Designing a nanobody against MutH

The target is the DNA mismatch repair protein MutH from Buchnera aphidicola: MCVFCEKKLFMHAIGLSGYSIREIVSSLDQPVSNSLVRNKGFVGKILELILGVNVLHGYKCIDFPSLGIELKSIPINSSGYPLEPTFICNIPLKNNSLNITWNNSYFYRKIKKILWIPIIGNRVVSFLDKIVGEAFIWTMSSVQEKILKKDWEEFMDLIIIGKVEYISSKHGQVLQVKKKCKNKHVCIKFINYNGCVKFTNPRAFYFRKSFTWSLLNLSK

The starting binder is a 126-residue nanobody: QVQLVESGGGLVQAGGSLRLSCAVSGRTKRLVRFGWFRQAPGKEREFVAGINQMFRETYVADSAKGRFTISRDNAKNSVYLQMDSLKPEDTALYYCAASSKASIGGLIDEGKYAYWGQGTQVTVSS

A model of the two together, with the target as the first chain:
Amino acid sequence: MCVFCEKKLFMHAIGLSGYSIREIVSSLDQPVSNSLVRNKGFVGKILELILGVNVLHGYKCIDFPSLGIELKSIPINSSGYPLEPTFICNIPLKNNSLNITWNNSYFYRKIKKILWIPIIGNRVVSFLDKIVGEAFIWTMSSVQEKILKKDWEEFMDLIIIGKVEYISSKHGQVLQVKKKCKNKHVCIKFINYNGCVKFTNPRAFYFRKSFTWSLLNLSK
Amino acid sequence: QVQLVESGGGLVQAGGSLRLSCAVSGRTKRLVRFGWFRQAPGKEREFVAGINQMFRETYVADSAKGRFTISRDNAKNSVYLQMDSLKPEDTALYYCAASSKASIGGLIDEGKYAYWGQGTQVTVSS
């Protein structure tokens, strides 16, 4: 991993502060389709394109996976509060999760180092008129890791014993497990606590809005 | 539409300095990428220096590194190329170029520039 490349990515992300999504889209070398503009992942795609790897004189351009950095946008209102829980990653519900530990988990890899990019505009602001806020790099503090690990273990214990459908909004201090909103028609197999094969909707890990808000405040 | 007009060229002794200016007028879009290119007689046009306003990033070609500096004055709608320690091989017609596109890695590629000036001659005598 190149420390110079990480610093360059961060400084480029800072450079986006104050630009609207419309301005960023207009500045792309390639036009984006109208169908892409309406997609759920559009902001992430636009940010990857404007910050992405191109030929750059004098050195290799940045490749996010090779840097070990996750890029994540945070929709926030004008007061800086997150509009929704922050999606982190999908949860495998299949029958091979018994030997997953915190340190080797996909969840841990997805949050190990994150470049956060706030996107300012409440729900009534046209998507293209939302404004990019000031980016920051985040890694877990010792305190944050203890809380996140405890929550993750609580959820994974329920999943491993076949109680995924018993998970509610009451579980987890900073972490939530939720059904994915657009996948209510998707059914996946799991083995419930009675040993029966059942079907359920896919689940994902989210940060609670209050936890994401605490990250934004600490970056100030 | 957008017009770019270079000035500040001329004859100078080796080791001397010149400052090229590029006046930008007629803007209908925000211009964020600016470049200086040069063409010596019988040679291909080559990149000299560029600036990306969105990312606050500059790049200078190896042949001019440490001697040339690109800058922008948004208030005057101008782009400058400060050329120090000039050499006879710097003799060329210098062009200013600009684009509204900001993607990283487009500074050196003349195909990424939509607007071009007519050029200003720089001649460096020994």

The site on the target combines helical residues (K8, H12, G15, L16, E23, I24, S26, S27, I50, L51) with loop residues (Y19, L28, D29, H57). Numbering runs sequentially along each chain, not by an antibody scheme. All structures and binding effects here are computed, and none is measured. Each trial changes binder residues in the incumbent, the best design so far, and is compared with it.

Trial 1. R33M/K101E changes two basic residues. R33 in CDR1 forms a salt bridge with target D29, while K101 in CDR3 hydrogen-bonds to the backbone of target S26 and rests against S27. Predicted affinity falls, and the starting design stays. The variant has no reliable placement. Losing a salt bridge while adding negative charge near D29 is a plausible cause.

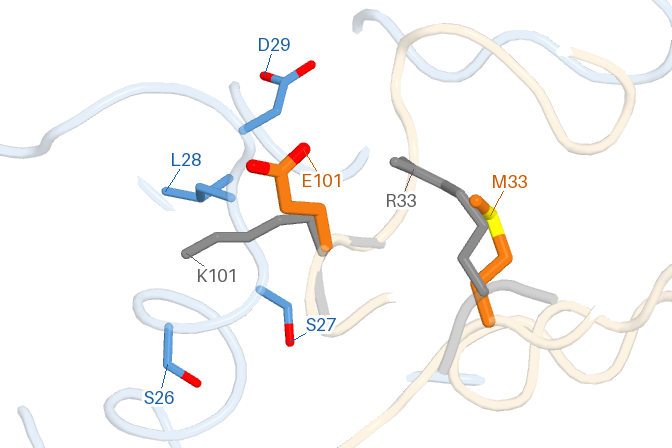
K101E and R33M near target S26 to D29, with old side chains gray, new ones orange and target residues blue. Only one of the repeated predictions is pictured each time, with dashes for its possible hydrogen bonds; a bond that most other predictions lack is treated as absent in the text.

Trial 2. In Y59W/S103N, the CDR2 tyrosine lies against target H57 and the CDR3 serine against target D29. Predicted affinity holds about level, so neither change is kept. W59 moves to the target's own Y59. N103 touches target L28 and D29 and hydrogen-bonds to Q30 and the backbones of D29 and L49. Binder R30, however, loses its salt bridge with target E23, which may cancel these gains.

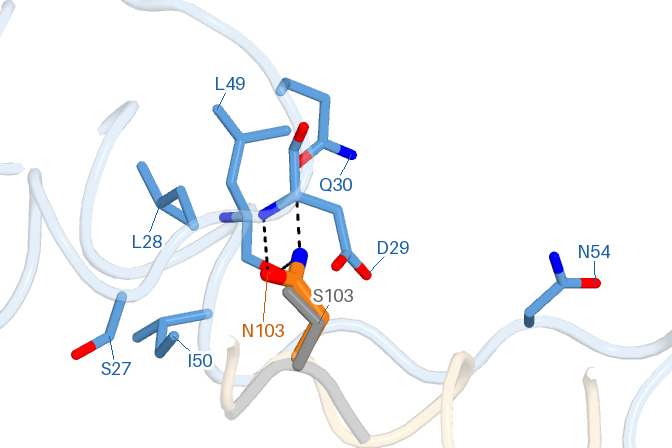
S103N with target S27 to Q30, L49, I50 and N54.

Trial 3. V32I/I104P alters a CDR1 valine with no lasting contact and a CDR3 isoleucine that packs against target H12, L51 and L56. Predicted affinity rises, and this becomes the incumbent. The longer I32 reaches target Y19, and binder K101 gains a hydrogen bond to the target L28 backbone. P104 makes no steady contact, and binder F55 leaves target L16. The new contacts, or a loop stiffened by proline, may outweigh these losses.

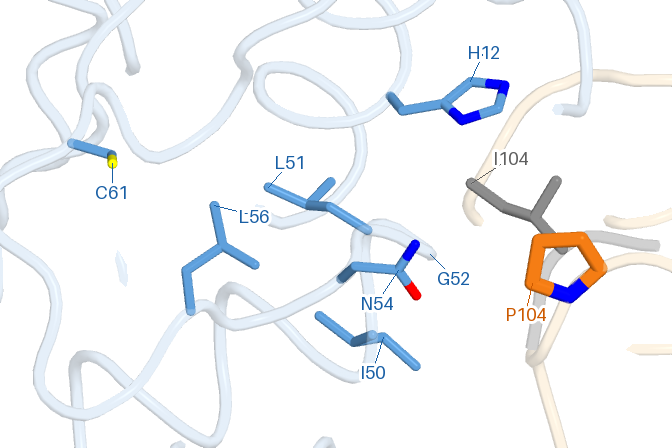
I104P with target H12, I50, L51 and L56.

Trial 4. A102G/D109E lies within CDR3, where A102 shares a backbone hydrogen bond with target S27 and D109 has no persistent contact. The result is a rise in predicted affinity, and both changes carry forward. G102 keeps the bond, which needs no side chain, and E109 still has no steady partner. Binder F55 regains target L16 and P104 meets target H12, while the I32–Y19 and K101–L28 contacts lapse. This exchange does not clearly explain the gain.

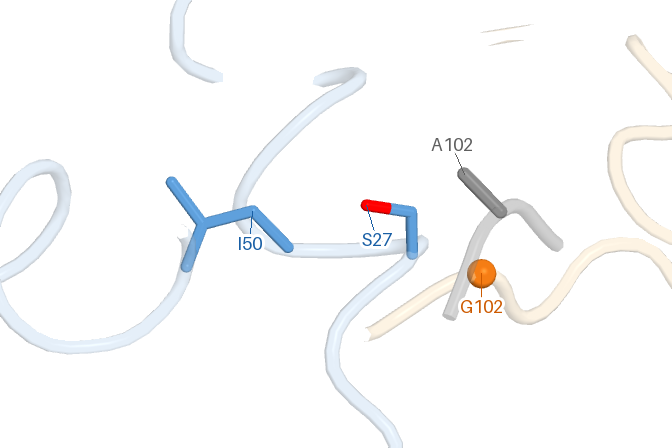
A102G beside target S27 and I50.

Trial 5. F55Y/Y59K changes two CDR2 aromatics, F55 against target H12, L16 and I50, and Y59 against target H57. Here predicted affinity falls, leaving the incumbent in place. Y55 keeps all three partners and binder M54 adds target I24, but K59 finds no stable contact. The cost may come from losing the ring at 59 or from placing a hydroxyl in a largely nonpolar patch.

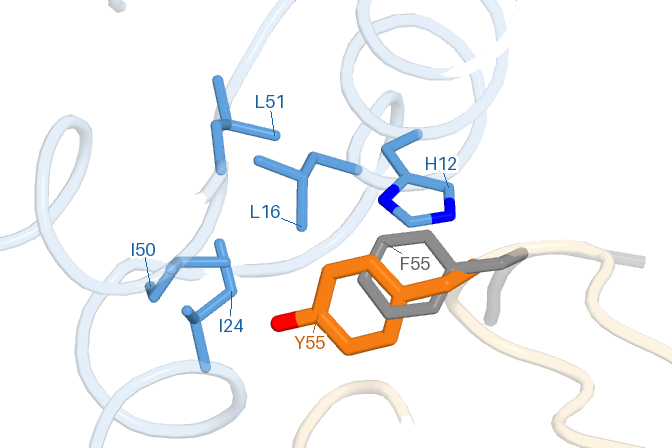
F55Y among target H12, L16, I24, I50 and L51.

Trial 6. M54Y/E57I/S100A spans two loops. In CDR2, M54 packs against target L16 and Y19, and E57 grazes target K8 and H12; in CDR3, S100 brushes target S26 and S27. Predicted affinity falls sharply and the variant is dropped. No dependable complex emerges. A rigid tyrosine may fit poorly where methionine can flex, though either other change could be responsible.

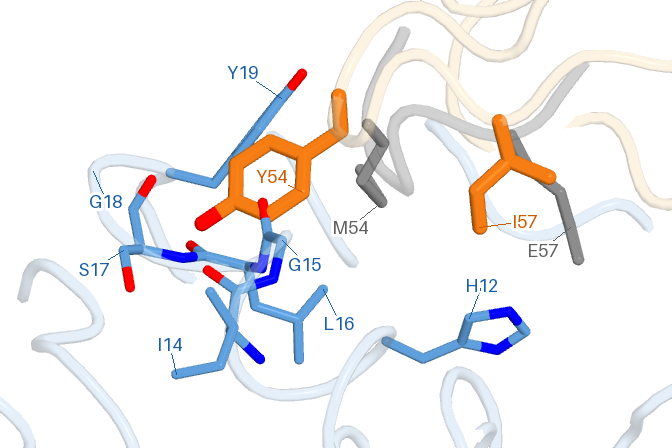
M54Y and E57I, overlaid on the incumbent's pose, near target H12, G15, L16 and Y19.

Trial 7. I32D/E57T replaces two residues with light contacts, I32 at target S27 and E57 at target K8 and H12. A steep fall in predicted affinity leaves the incumbent standing. The binder's position becomes uncertain. Aspartate may be costly to bury near target Y19, and threonine gives up a charge that complements K8.

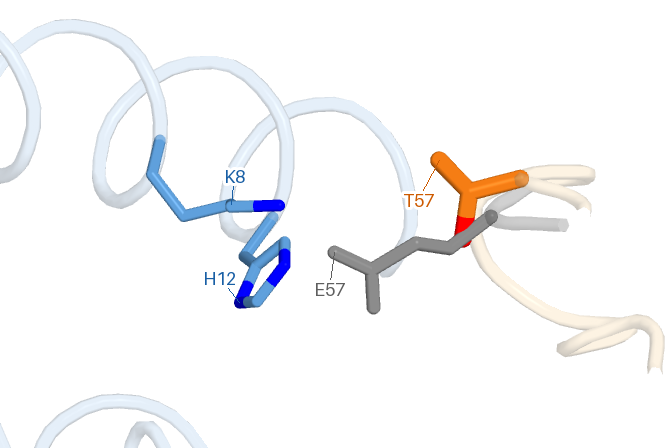
E57T, overlaid on the incumbent's pose, near target K8 and H12.

Trial 8. F55E/E57G/S100T changes the ring that covers target H12, L16 and I50, along with E57 and S100, which skim target K8/H12 and S26/S27 respectively. Predicted affinity falls a long way, and nothing is kept. There is no trustworthy pose to inspect. A carboxylate facing leucine and isoleucine is the likeliest problem, since it would shed water with little in return.

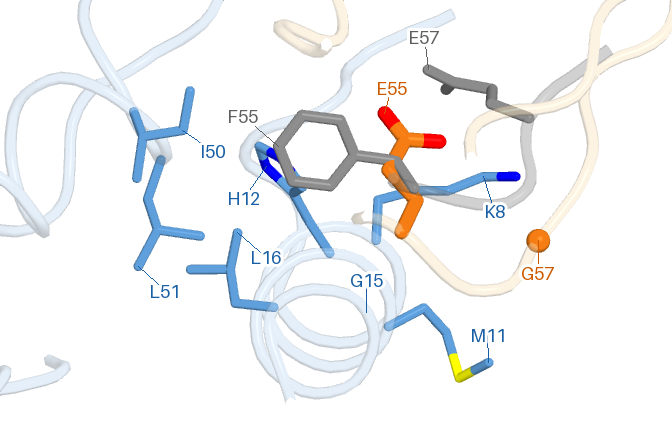
F55E and E57G with target K8, H12, L16 and I50.

Trial 9. S100G/P104E changes CDR3 where the serine lightly meets target S26 and S27 and the proline rests on target H12. The incumbent stays, because predicted affinity falls heavily. The variant cannot be placed with confidence. Both changes give the backbone more freedom, which may unsettle the loop, and glutamate brings charge to a position that has held nonpolar residues.

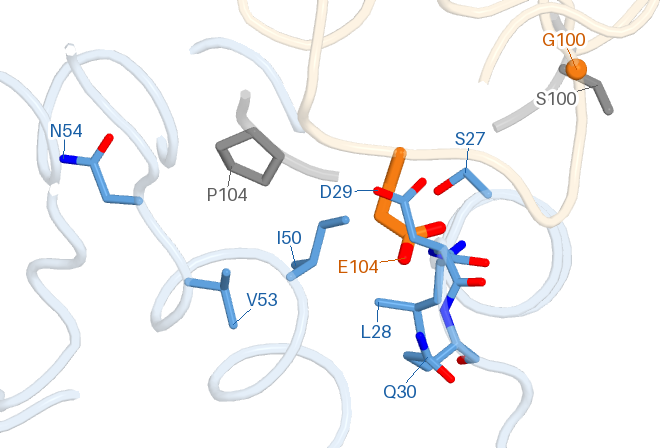
P104E and S100G, overlaid on the incumbent's pose, near target S27 to Q30 and I50.

Trial 10. In R30F/S103V, the CDR1 arginine lies against target Y19 and forms a salt bridge with E23. S103 by now both touches target D29 and hydrogen-bonds to its backbone. Predicted affinity falls far below that of the incumbent, which is retained. No convincing arrangement is found. Neither new side chain can hydrogen-bond, so the loss of these polar links is a likely cause.

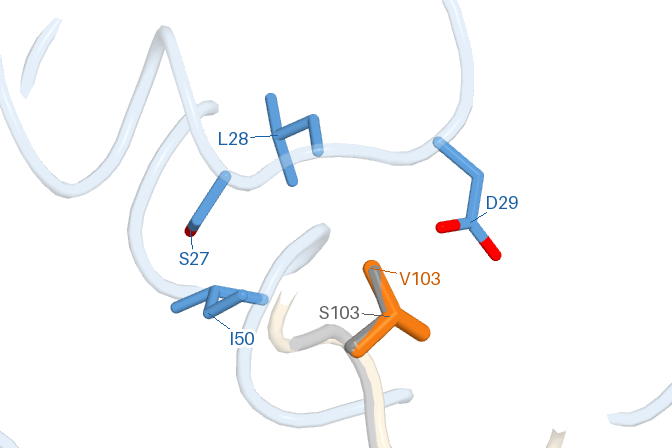
S103V beside target S27, L28, D29 and I50.

Trial 11. I32H/M54F puts rings in place of I32, which grazes target S27, and M54, which packs against target L16 and Y19. The fall in predicted affinity is large, and the pair is discarded. Yet F54 keeps both partners and adds target I50, while H32 lightly touches target Y19 and S27. The contacts do not explain the loss, although rigid rings may fit this surface less comfortably than aliphatic chains.

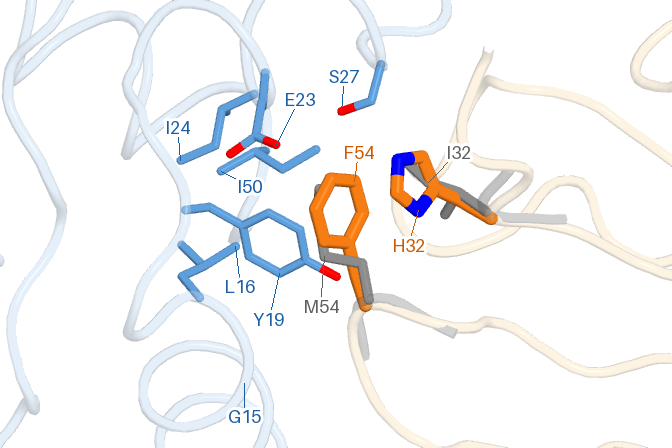
M54F and I32H with target L16, Y19, S27 and I50.

Trial 12. R30Q/E57Q/S103R alters three charges. R30 engages target Y19 and E23, E57 brushes target K8 and H12, and S103 bonds to the target D29 backbone. Predicted affinity falls steeply, so the incumbent continues. The model settles on no reliable complex. Glutamine cannot form the E23 salt bridge, and arginine may be too long at 103, even beside an acidic residue.

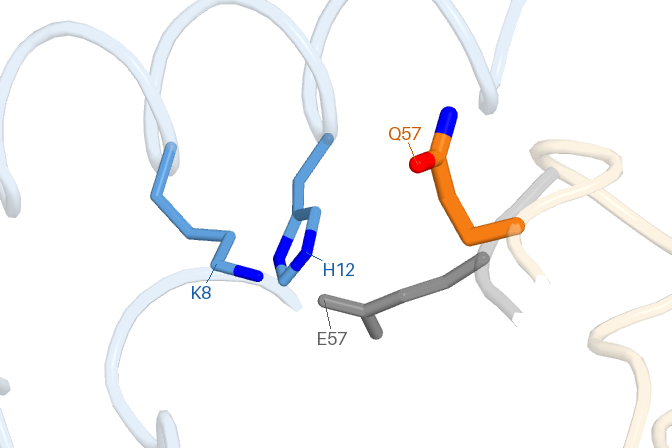
E57Q, overlaid on the incumbent's pose, near target K8 and H12.

Trial 13. K29S/I32L/G102A changes binder K29 in CDR1, which has no regular contact, I32, which skims target S27, and G102, which bonds to the S27 backbone. Predicted affinity rises, making this the incumbent. L32 packs against target Y19, the restored A102 keeps the backbone bond, and S29 has no steady partner. Leucine's shape may suit the tyrosine ring, and alanine may steady the loop, but the credit cannot be divided.

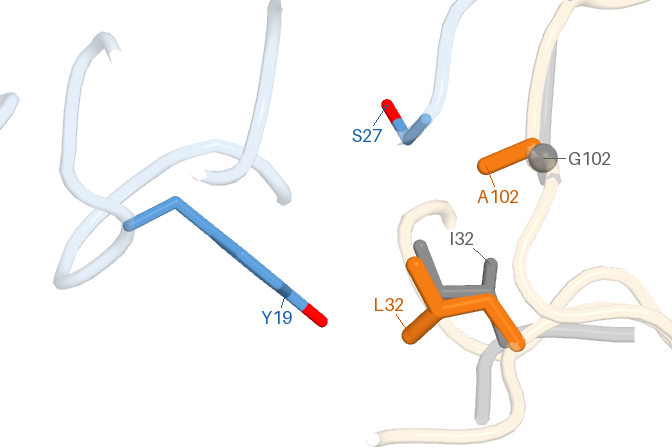
G102A and I32L with target Y19 and S27.

Trial 14. S100A/A102F changes two CDR3 residues at target S27, one through a glancing contact and the other through the backbone bond. With predicted affinity falling sharply, neither change survives. The pose is too uncertain to read. A phenyl ring may crowd the close approach that a bond between backbones requires, though the lost serine hydroxyl could also matter.

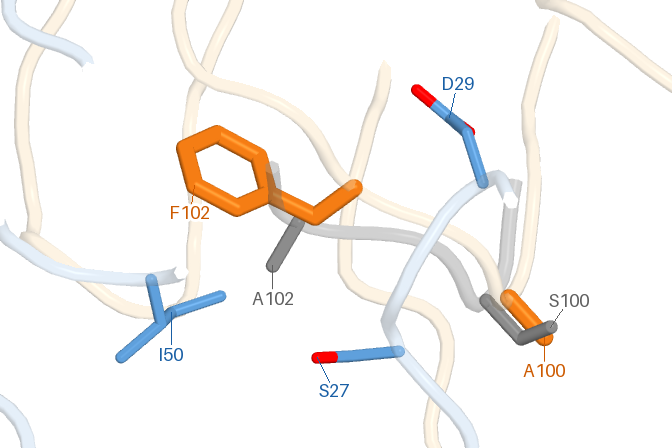
A102F and S100A near target S27, D29 and I50.

Trial 15. A102I/G105L enlarges A102, bonded to the target S27 backbone, and G105, a CDR3 residue without a lasting contact. Predicted affinity falls greatly, and the incumbent holds. I102 keeps the bond and packs against S27, while L105 reaches target Y59. However, target D29 loses both its salt bridge with binder R33 and its contacts with binder S103. The added bulk probably shifts the binder away from D29.

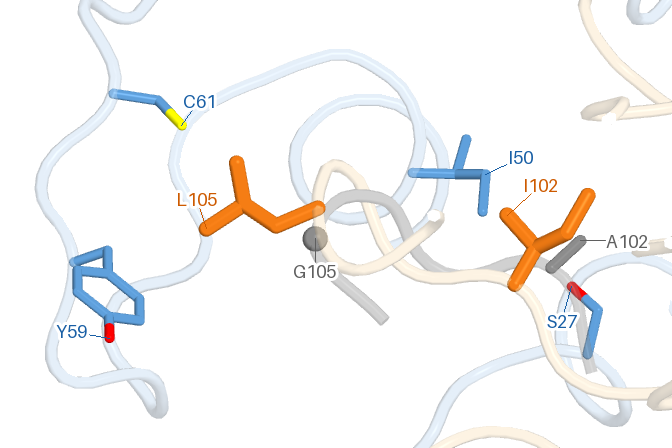
A102I and G105L with target S27, I50, Y59 and C61.

The best design is that of trial 13, which differs from the start by K29S/V32L/I104P/D109E. Its predicted affinity is far higher than the starting design's, and its modelled interface is moderately confident.

Its sequence is: QVQLVESGGGLVQAGGSLRLSCAVSGRTSRLLRFGWFRQAPGKEREFVAGINQMFRETYVADSAKGRFTISRDNAKNSVYLQMDSLKPEDTALYYCAASSKASPGGLIEEGKYAYWGQGTQVTVSS

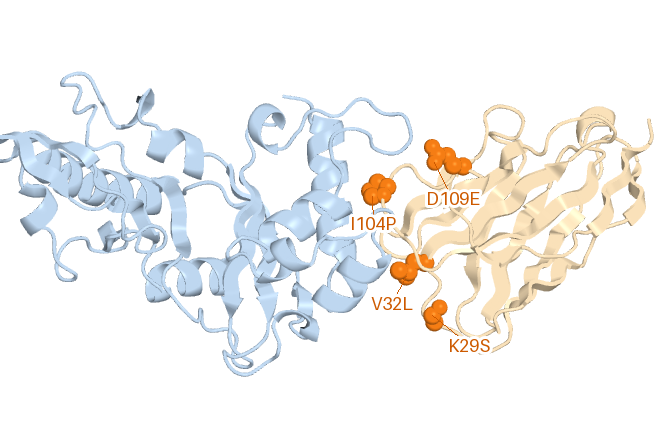
The final complex, with the target pale blue, the binder pale orange and side chains that differ from the start as orange spheres.

What does this target want? Because changes came in groups, the lessons for single positions are inferences. The predictions favor nonpolar cover for the target's helices, with flexible binder M54 on L16, Y19, I24 and I50, binder F55 on H12, L16 and I50, and an aliphatic residue such as binder L32 on Y19.

They also favor complementary charge, with binder R30 at target E23 and binder R33 and K112 at target D29. Binder E57 hydrogen-bonds to target H12, and every variant replacing it fares much worse. CDR3 follows the target backbone, with binder K101 bonding to S26, a small alanine or glycine at 102 to S27, and binder S103 to D29. Proline at binder 104 is compatible with this arrangement.

The predictions disfavor acidic residues at binder 32, 55, 101 and 104, rings at 54, bulk at 102, replacing S100, and gaining contacts at the expense of the salt bridges to target E23 and D29.